Researcher: How does a binder grip a surface where exposed hydrocarbon lies between an acidic loop and charged or polar helical side chains? That is the problem posed by this chemoreceptor zinc-binding domain-containing protein from Pseudomonadota.

The target sequence is: MGILSWLHRITAGEENVGSATFGAGEENLHGLNMKQAIDAHIAWKARLAAQLSGADSETLEVGVVASDDRCELGKWIHGEGKKRCGHLPEFAELLRNHAQFHLNAGNVLLAAHNDGNEAAVKMLHGPEYRKGSDTVQLSLVRLYAKSRDI

The starting minibinder, 88 residues long, is: DRERALRKYRRELDRVVRSYARLIEAELAESSDSERSRSARELLRSAFEFFYRIYQKYGLRYRIPLDDPEFNDYVKSALERLLRARRR

Here is the predicted structure of the unmutated complex.
């Protein structure tokens, strides 16, 4: 149905974080397109996998990937999001989880350089990476639930 | 090519330090003092591990020793920024 129904289902143990569904008027949070932000962060796994399969590519730099202020969600968090939602504990949670996700993504690339592509692929498909990706999505939706425009 | 490696190391270190500083600041904004203190210590440990892994990519690979003055200056600057973030 909508994103709040999706959040309730996840909270109740009906796990399916990647299937978040937005109802009419639910995709905007103070100028952020939430679906686009979530889709971009879900897609990071495929972007990193593509980088690893082309081992000689220098498309993604570790420092750029590890930075939490270069993507659209990151720009919003450090700009309008902080201004409008910065007083909420759920905003601090989103900021933490988003920054940690980018650090985890940077570590995948570091593992490729230091330990080899096989180690990096193992990290990318591991539980720590998945948990990081899932918690960004959940944190954003929880913030939306607390900051609903009325 | 040492000079280029150190410049790339510094650039990546600066970006990672900025992210860790924000993470520490966000952690300290929570109300639970004991969880904040433990989480902040774990974040500092994670930051040091990340710095060393960047060193492995650029410094060790290009045979820049751990006692290199420029490498040490970059690490000291990064630590000062993280400690400044923790005091907030």
């Amino acid at each position: 149905m909508g994103i709040l129904s999706w959040l309730h289902r996840i909270t109740a143990g009906e796990e399916n974080v990647g299937s978040a569904t937005f109802g009419a008027g639910e995709e905007n949070l103070h100028g952020l397109n939430m679906k686009q932000a979530i889709d971009a962060h879900i897609a990071w796994k495929a972007r990193l996998a593509a980088q690893l399969s082309g081992a000689d590519s220098e498309t993604l730099e570790v420092g750029v990937v590890a930075s939490d202020d270069r993507c659209e969600l990151g720009k919003w968090i450090h700009g309008e999001g902080k201004k409008r939602c910065g007083h909420l504990p759920e905003f601090a949670e989103l900021l933490r989880n988003h920054a940690q996700f980018h650090l985890n993504a940077g570590n995948v690339l570091l593992a490729a350089h230091n330990d080899g592509n096989e180690a990096a692929v193992k990290m990318l498909h591991g539980p720590e990476y998945r948990k990081g990706s899932d918690t960004v999505q959940l944190s954003l939706v929880r913030l939306y639930a607390k900051s609903r425009d009325i | 090519d040492r000079e280029r490696a150190l410049r790339k190391y510094r650039r990546e270190l600066d970006r990672v330090v900025r992210s860790y500083a924000r993470l520490i600041e966000a952690e300290l904004a929570e109300s639970s003092d004991s969880e904040r203190s433990r989480s902040a210590r774990e974040l500092l440990r994670s930051a040091f591990e990340f710095f060393y892994r960047i060193y492995q990519k650029y410094g060790l690979r290009y045979r820049i020793p751990l006692d290199d003055p420029e490498f040490n200056d970059y690490v000291k600057s990064a630590l000062e920024r993280l400690l400044r973030a923790r005091r907030r």

Modeller: It has to cover the hydrocarbon without stranding charges away from water. Every structure and binding effect discussed here is computed, not measured.

Researcher: In binder helix 1, Glu12 hydrogen-bonds to the backbone of target Val62 and Gly63, while Leu23 rests against target Arg96. What is your verdict on E12D+L23E?

Modeller: Strongly unfavourable; predicted binding goes down, with no reliable bound arrangement. Replacing leucine's hydrocarbon with a charge may be costly, but the two mutations aren't separated here.

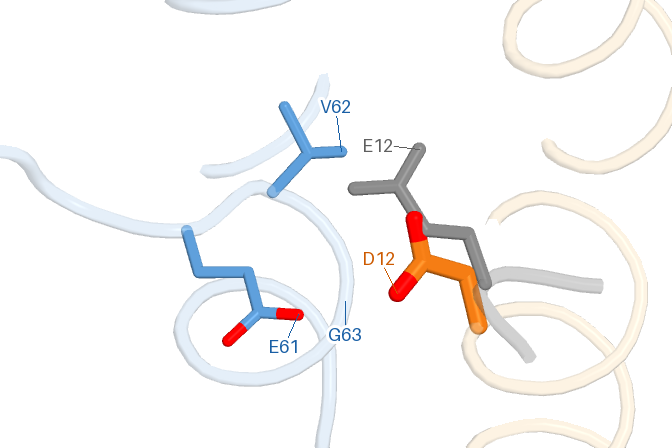
E12D beside target Glu61, Val62 and Gly63, with the old side chain gray, the new one orange and target residues blue. In every panel, a dashed line is a polar contact in that particular model; the text goes by what most predictions agree on, which may be fewer bonds.

Researcher: Would ordering E12R+R15E+L23R+E27Y give me a better binder? Besides those same positions, it changes Arg15 and Glu27, which form salt bridges with target Glu61 and Arg96, respectively.

Modeller: No, a far worse one is predicted, without a credible docking. Like charges plausibly repel, with Glu15 facing target Glu61 and Arg23 facing target Arg96.

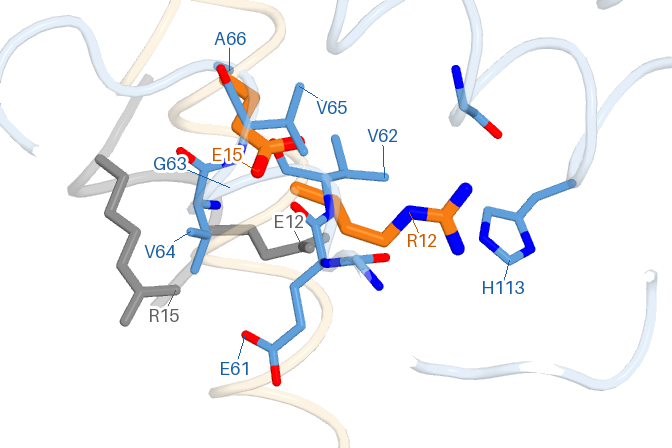
R15E and E12R laid onto the earlier pose, near target Glu61, Val62 and Gly63.

Researcher: Does R15I+L43W reduce affinity? Arg15 has that bridge, and Leu43, in binder helix 2, only grazes target Gln100.

Modeller: Yes, it reduces predicted affinity. Ile15 meets target Gly63 and Ser67, and Trp43 lies against target Gln100. The bridge goes, and these greasy side chains may gain little against polar neighbours.

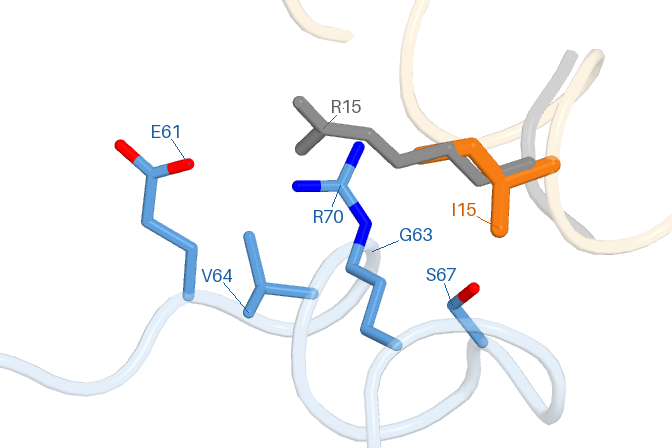
R15I near target Glu61, Gly63, Ser67 and Arg70.

Researcher: Does E12L+Y20M+I54F+K57L give better affinity than the working design, still the original? Glu12 holds the target loop, Tyr20 touches target Leu103, and Ile54 touches target Leu110. Lys57 lies along target Val62, Leu110 and His113.

Modeller: No, much poorer computed affinity, and no dependable complex. Leucine cannot make Glu12's side-chain hydrogen bonds, and phenylalanine may crowd position 54, though neither can be singled out.

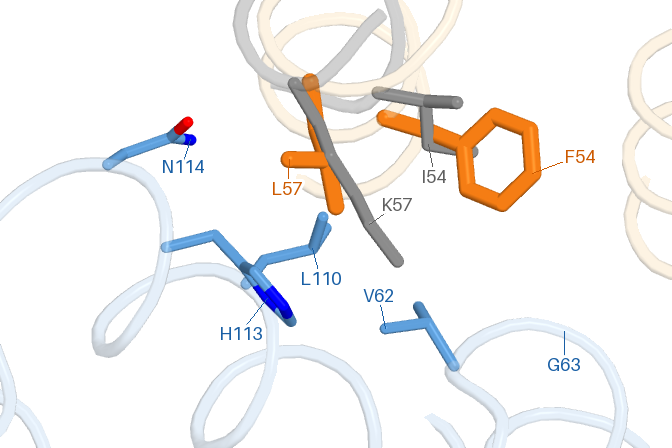
K57L and I54F near target Val62, Leu110 and His113.

Researcher: True or false: A26L+Q56K strengthens binding. Ala26 in helix 1 touches target Arg96, and Gln56 in helix 2 touches target Asn114.

Modeller: True, predicted binding improves, and this becomes the working design. Leu26 reaches target Ala92 as well as Arg96, while Lys56 stays against target Asn114. The added packing may outweigh two lost salt bridges, from Glu30 to target Arg96 and from Arg53 to target Asp115.

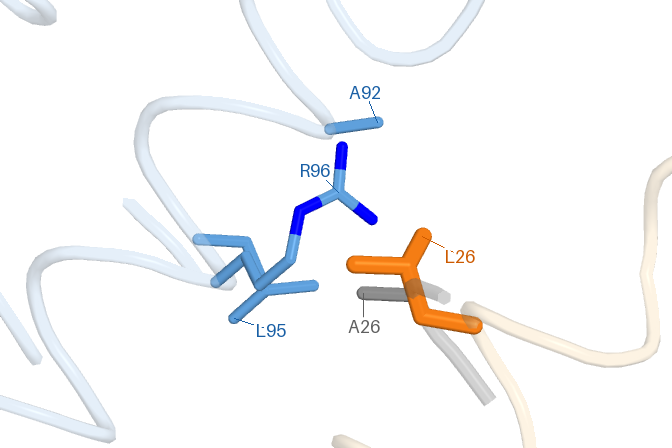
A26L beside target Ala92, Leu95 and Arg96.

Researcher: How would you judge E12H+R22V+F50L+K57E? Glu12 and Lys57 both touch target Val62, Arg22 pairs with target Asp68 and Asp69, and Phe50 covers target Leu103, Gly106, Asn107 and Leu110.

Modeller: Very unfavourable; modelled binding drops, and the binder has no convincing placement. Losing the arginine's charge pairing together with the aromatic cover probably undermines both helices' hold.

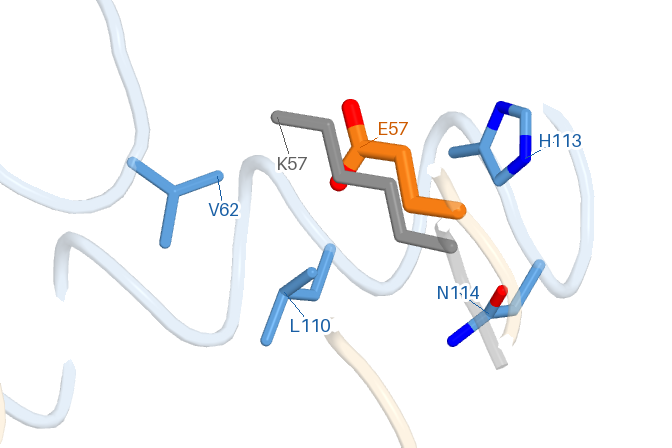
K57E near target Val62, Leu110, His113 and Asn114.

Researcher: Would E12P+Y20M be a better binder to order? Glu12 bonds to the backbone of target Val62, and Tyr20 leans on target Leu103.

Modeller: No, it is predicted to be far worse, with no trustworthy bound structure. Proline lacks the amide hydrogen a helix uses and may distort helix 1, while methionine may poorly replace the ring.

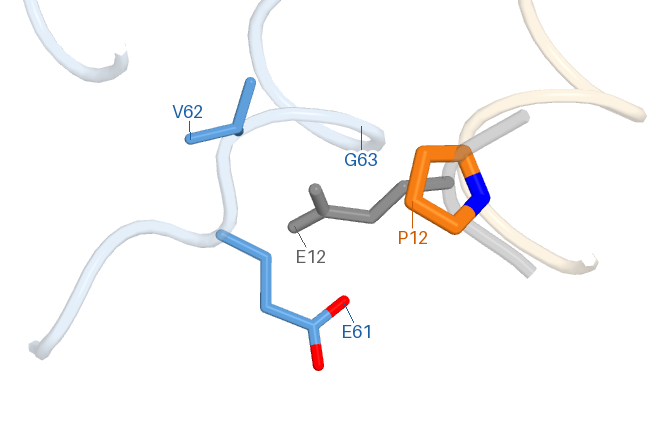
E12P beside target Glu61, Val62 and Gly63.

Researcher: Does S19T+S39R+F50Y+K57Y lower affinity? Ser19 skims target Ala66 through Asp68 and Leu103, while Ser39 has no lasting contact. Phe50 and Lys57 flank target Leu110.

Modeller: No, it raises predicted affinity, and all four mutations join the working design. Thr19 hydrogen-bonds to the backbone of target Ala66 and fits against target Asp68, Ala99 and Leu103. Tyr50 keeps much of the ring's packing and adds hydrogen bonds to the target backbone at Leu103 and Asn107. Tyr57 rests on target His113, and Arg39 finds no steady partner. Combining packing with hydrogen bonding probably helps, but the credit belongs to the group.

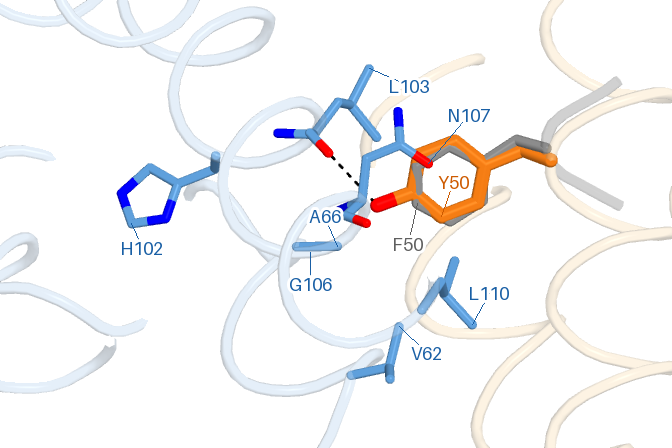
F50Y among target Leu103, Gly106, Asn107 and Leu110.

Researcher: Does L23M+I54L beat the working design's affinity? Leu23 contacts target Arg96 and Ala99, and Ile54 contacts target Leu110.

Modeller: No, computed affinity is about equal, so neither is kept. Met23 shifts to target Ala99, Gln100 and Leu103, and Leu54 adds target Val62. Both positions seem to tolerate a similar hydrophobic side chain.

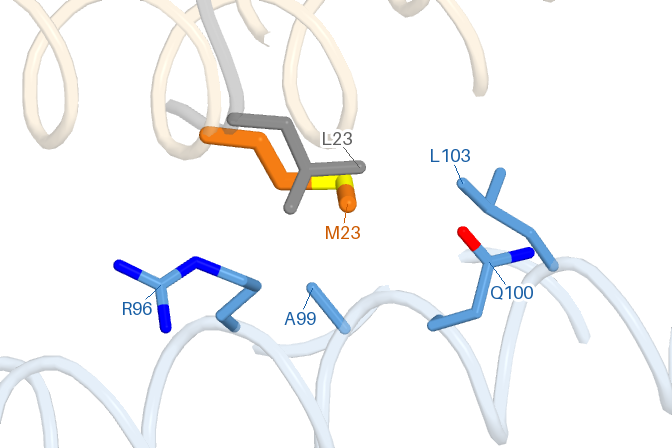
L23M near target Arg96, Ala99, Gln100 and Leu103.

Researcher: True or false: R11T+R15Q+E27H+Y50L tightens binding. Arg11 brushes target Glu61, Arg15 pairs with it, Glu27 pairs with target Arg96, and Tyr50 spans target Leu103 to Leu110.

Modeller: False; predicted binding gets much weaker. Thr11 has no steady contact, and Gln15 and His27 touch the target without their predecessors' salt bridges. Leu50 reaches only target Leu110. The lost ring and lost pairing with target Arg96 are likely contributors.

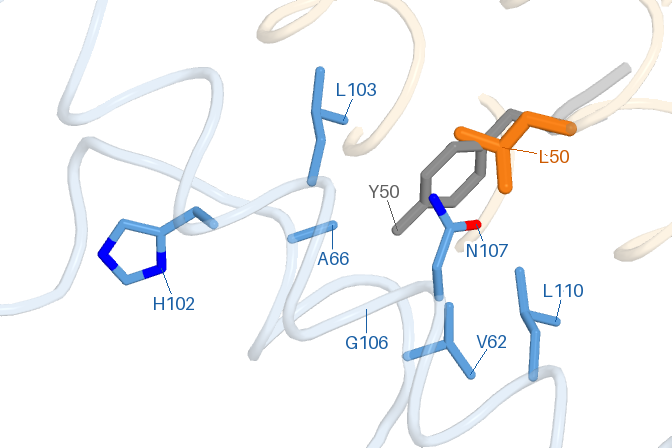
Y50L near target Leu103, Asn107 and Leu110.

Researcher: What verdict does R18Q+E27Q+Y50D+K56L get? Arg18 bridges to target Asp69 and Glu27 to target Arg96. Tyr50 covers the target's leucines, and Lys56 touches target Asn114.

Modeller: Unfavourable; computed binding falls steeply, leaving no reliable complex to inspect. I suspect the cost of placing a carboxylate against leucines, compounded by removing salt bridges.

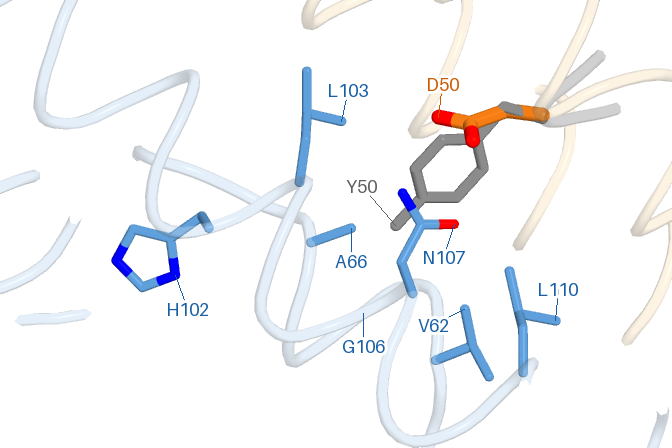
Y50D laid onto the earlier pose, near target Leu103, Asn107 and Leu110.

Researcher: Would ordering E12D+R15N+R18H+Y50F improve on what I have? Glu12 and Tyr50 both bond to target backbone. Arg15 pairs with target Glu61 but sits near target Arg70, and Arg18 pairs with target Asp69.

Modeller: No, an equivalent binder is predicted, so the working design stays. Asp12 keeps the bond to target Gly63, Asn15 hydrogen-bonds to target Arg70, and His18 loses steady contact. Phe50 packs broadly, suggesting that the ring matters more than its hydroxyl.

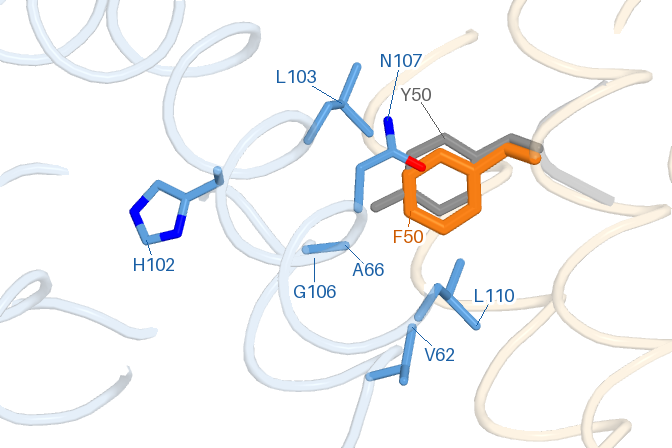
Y50F among target Val62, Leu103, Gly106, Asn107 and Leu110.

Researcher: Does R11K+R18K+E30D+Y57T cost affinity? Arg11 and Glu30 lightly touch target Glu61 and Arg96, respectively. Arg18 bridges to target Asp69, and Tyr57 lies on target His113.

Modeller: No, predicted affinity stays about level, and the variant isn't adopted. Lys11 pairs with target Glu61 and Lys18 with target Asp69, while Asp30 disengages. Thr57 retains target His113 and adds a hydrogen bond to target Asn114, so position 57 apparently needs no ring.

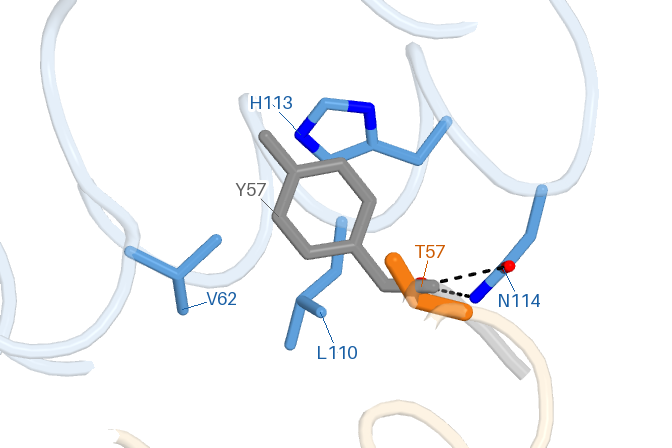
Y57T beside target His113 and Asn114.

Researcher: Does R15N+T19V+Y20D+K56Q offer better affinity than the working design? Arg15 pairs with target Glu61, Thr19 bonds to target Ala66, Tyr20 covers target Leu103, and Lys56 meets target Asn114.

Modeller: No, far poorer modelled affinity. Val19 packs but lacks the bonding hydroxyl, Asp20 hardly reaches target Leu103, and Arg22 loses target Asp69. Asn15 again bonds to target Arg70, and Gln56 keeps its neighbour. Both appear in better-faring designs, so I suspect positions 19 and 20.

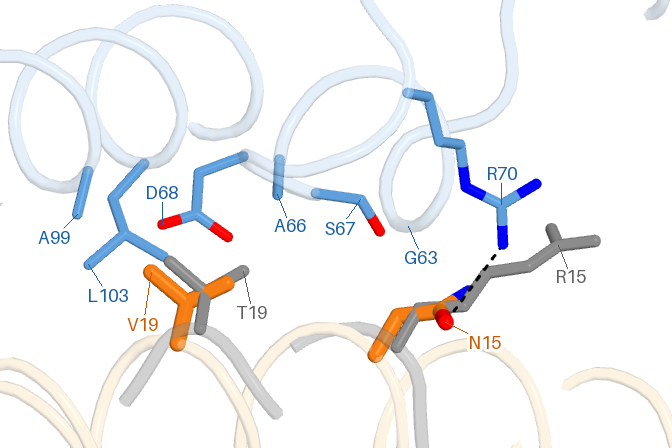
T19V and R15N near target Gly63, Ala66, Asp68, Arg70 and Leu103.

Researcher: True or false: E12D+R15A+R38E+L83R strengthens binding. Glu12 bonds to target Gly63, and Arg15 lies near target Glu61 and Arg70. Binder Arg38 in helix 2 and Leu83 in helix 3 make no sustained contact.

Modeller: True, predicted binding improves, making this the working design. Asp12 keeps the backbone bond, both it and Ala15 sit against target Gly63, and Ile54 gains target Val62. Binder Glu38 and Arg83 still have no steady target partner. Alanine gives up a salt bridge but may relieve repulsion from target Arg70. Other replacements there remove the charge too, in variants that don't improve, so the contacts only partly explain this.

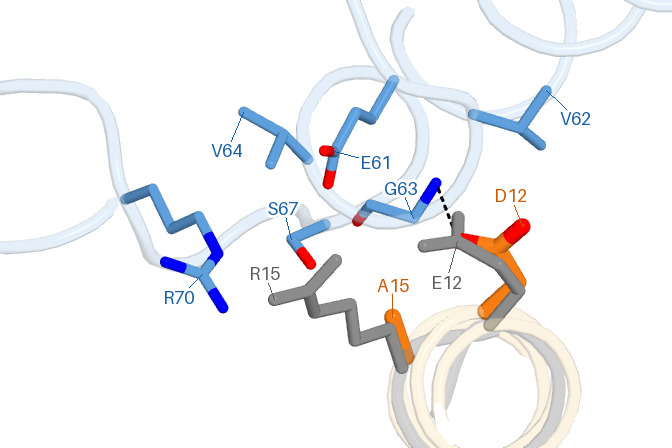
R15A and E12D beside target Glu61, Gly63 and Arg70.

Researcher: What is your verdict on D12E+Y20F+E30G+Y50E? Asp12 bonds to target Gly63, both tyrosines touch target Leu103, and Glu30 now bridges to target Arg96.

Modeller: Strongly unfavourable; predicted binding goes down. Glu12 packs without the hydrogen bond, Phe20 keeps target Leu103, and Gly30 loses contact. Glu50 only skims target Leu103, Asn107 and Leu110, again suggesting that an acid cannot replace that ring.

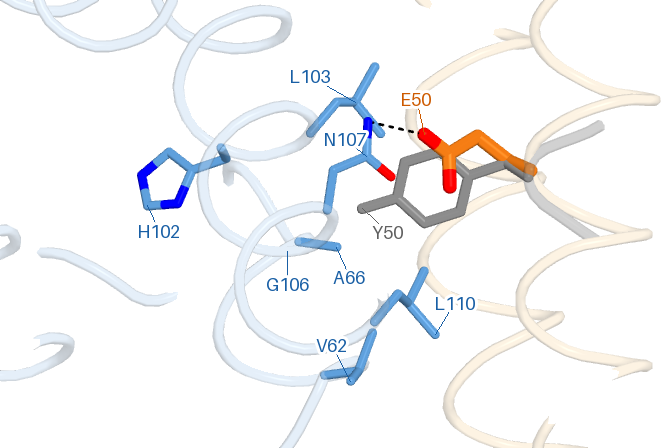
Y50E near target Leu103, Asn107 and Leu110.

Researcher: Which design is best overall?

Modeller: The one carrying E12D+R15A+S19T+A26L+R38E+S39R+F50Y+Q56K+K57Y+L83R. It is predicted to bind far better than the start, with a confidently modelled interface.

Its sequence is: DRERALRKYRRDLDAVVRTYARLIELELAESSDSERSERARELLRSAFEYFYRIYKYYGLRYRIPLDDPEFNDYVKSALERLRRARRR

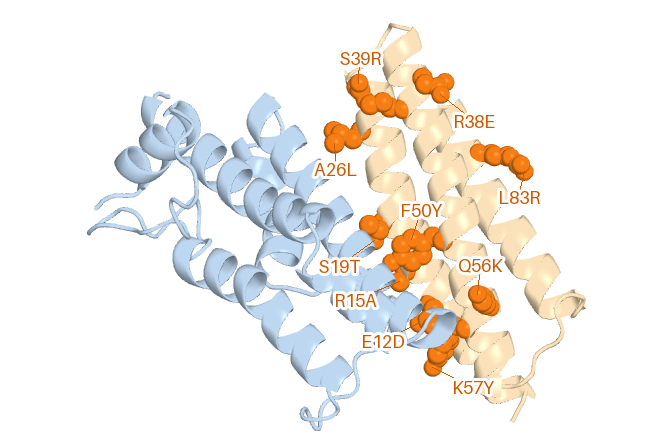
The whole final complex, with the target pale blue, the binder pale orange and side chains that differ from the start as orange spheres.

Researcher: So what does this target want from a binder?

Modeller: The mutations come in groups, so individual preferences are inferences. On binder helix 2, the predictions favor tyrosine or phenylalanine at 50, over target Leu103 and Leu110, with an aliphatic side chain at 54. Position 57 is more permissive.

On helix 1, they favor an acid at 12 to accept a hydrogen bond from the target loop's backbone, a small hydroxyl-bearing residue at 19, and hydrophobic bulk at 20, 23 and 26. Arg22 complements target Asp68 and Asp69, and Glu27 complements target Arg96, whereas the salt bridges from 15 and 18 appear dispensable.

They disfavor variants that put acids at packing positions 20, 23 or 50, shrink the ring at 50 to leucine, place proline at 12, or strip the charges from 22 or 27.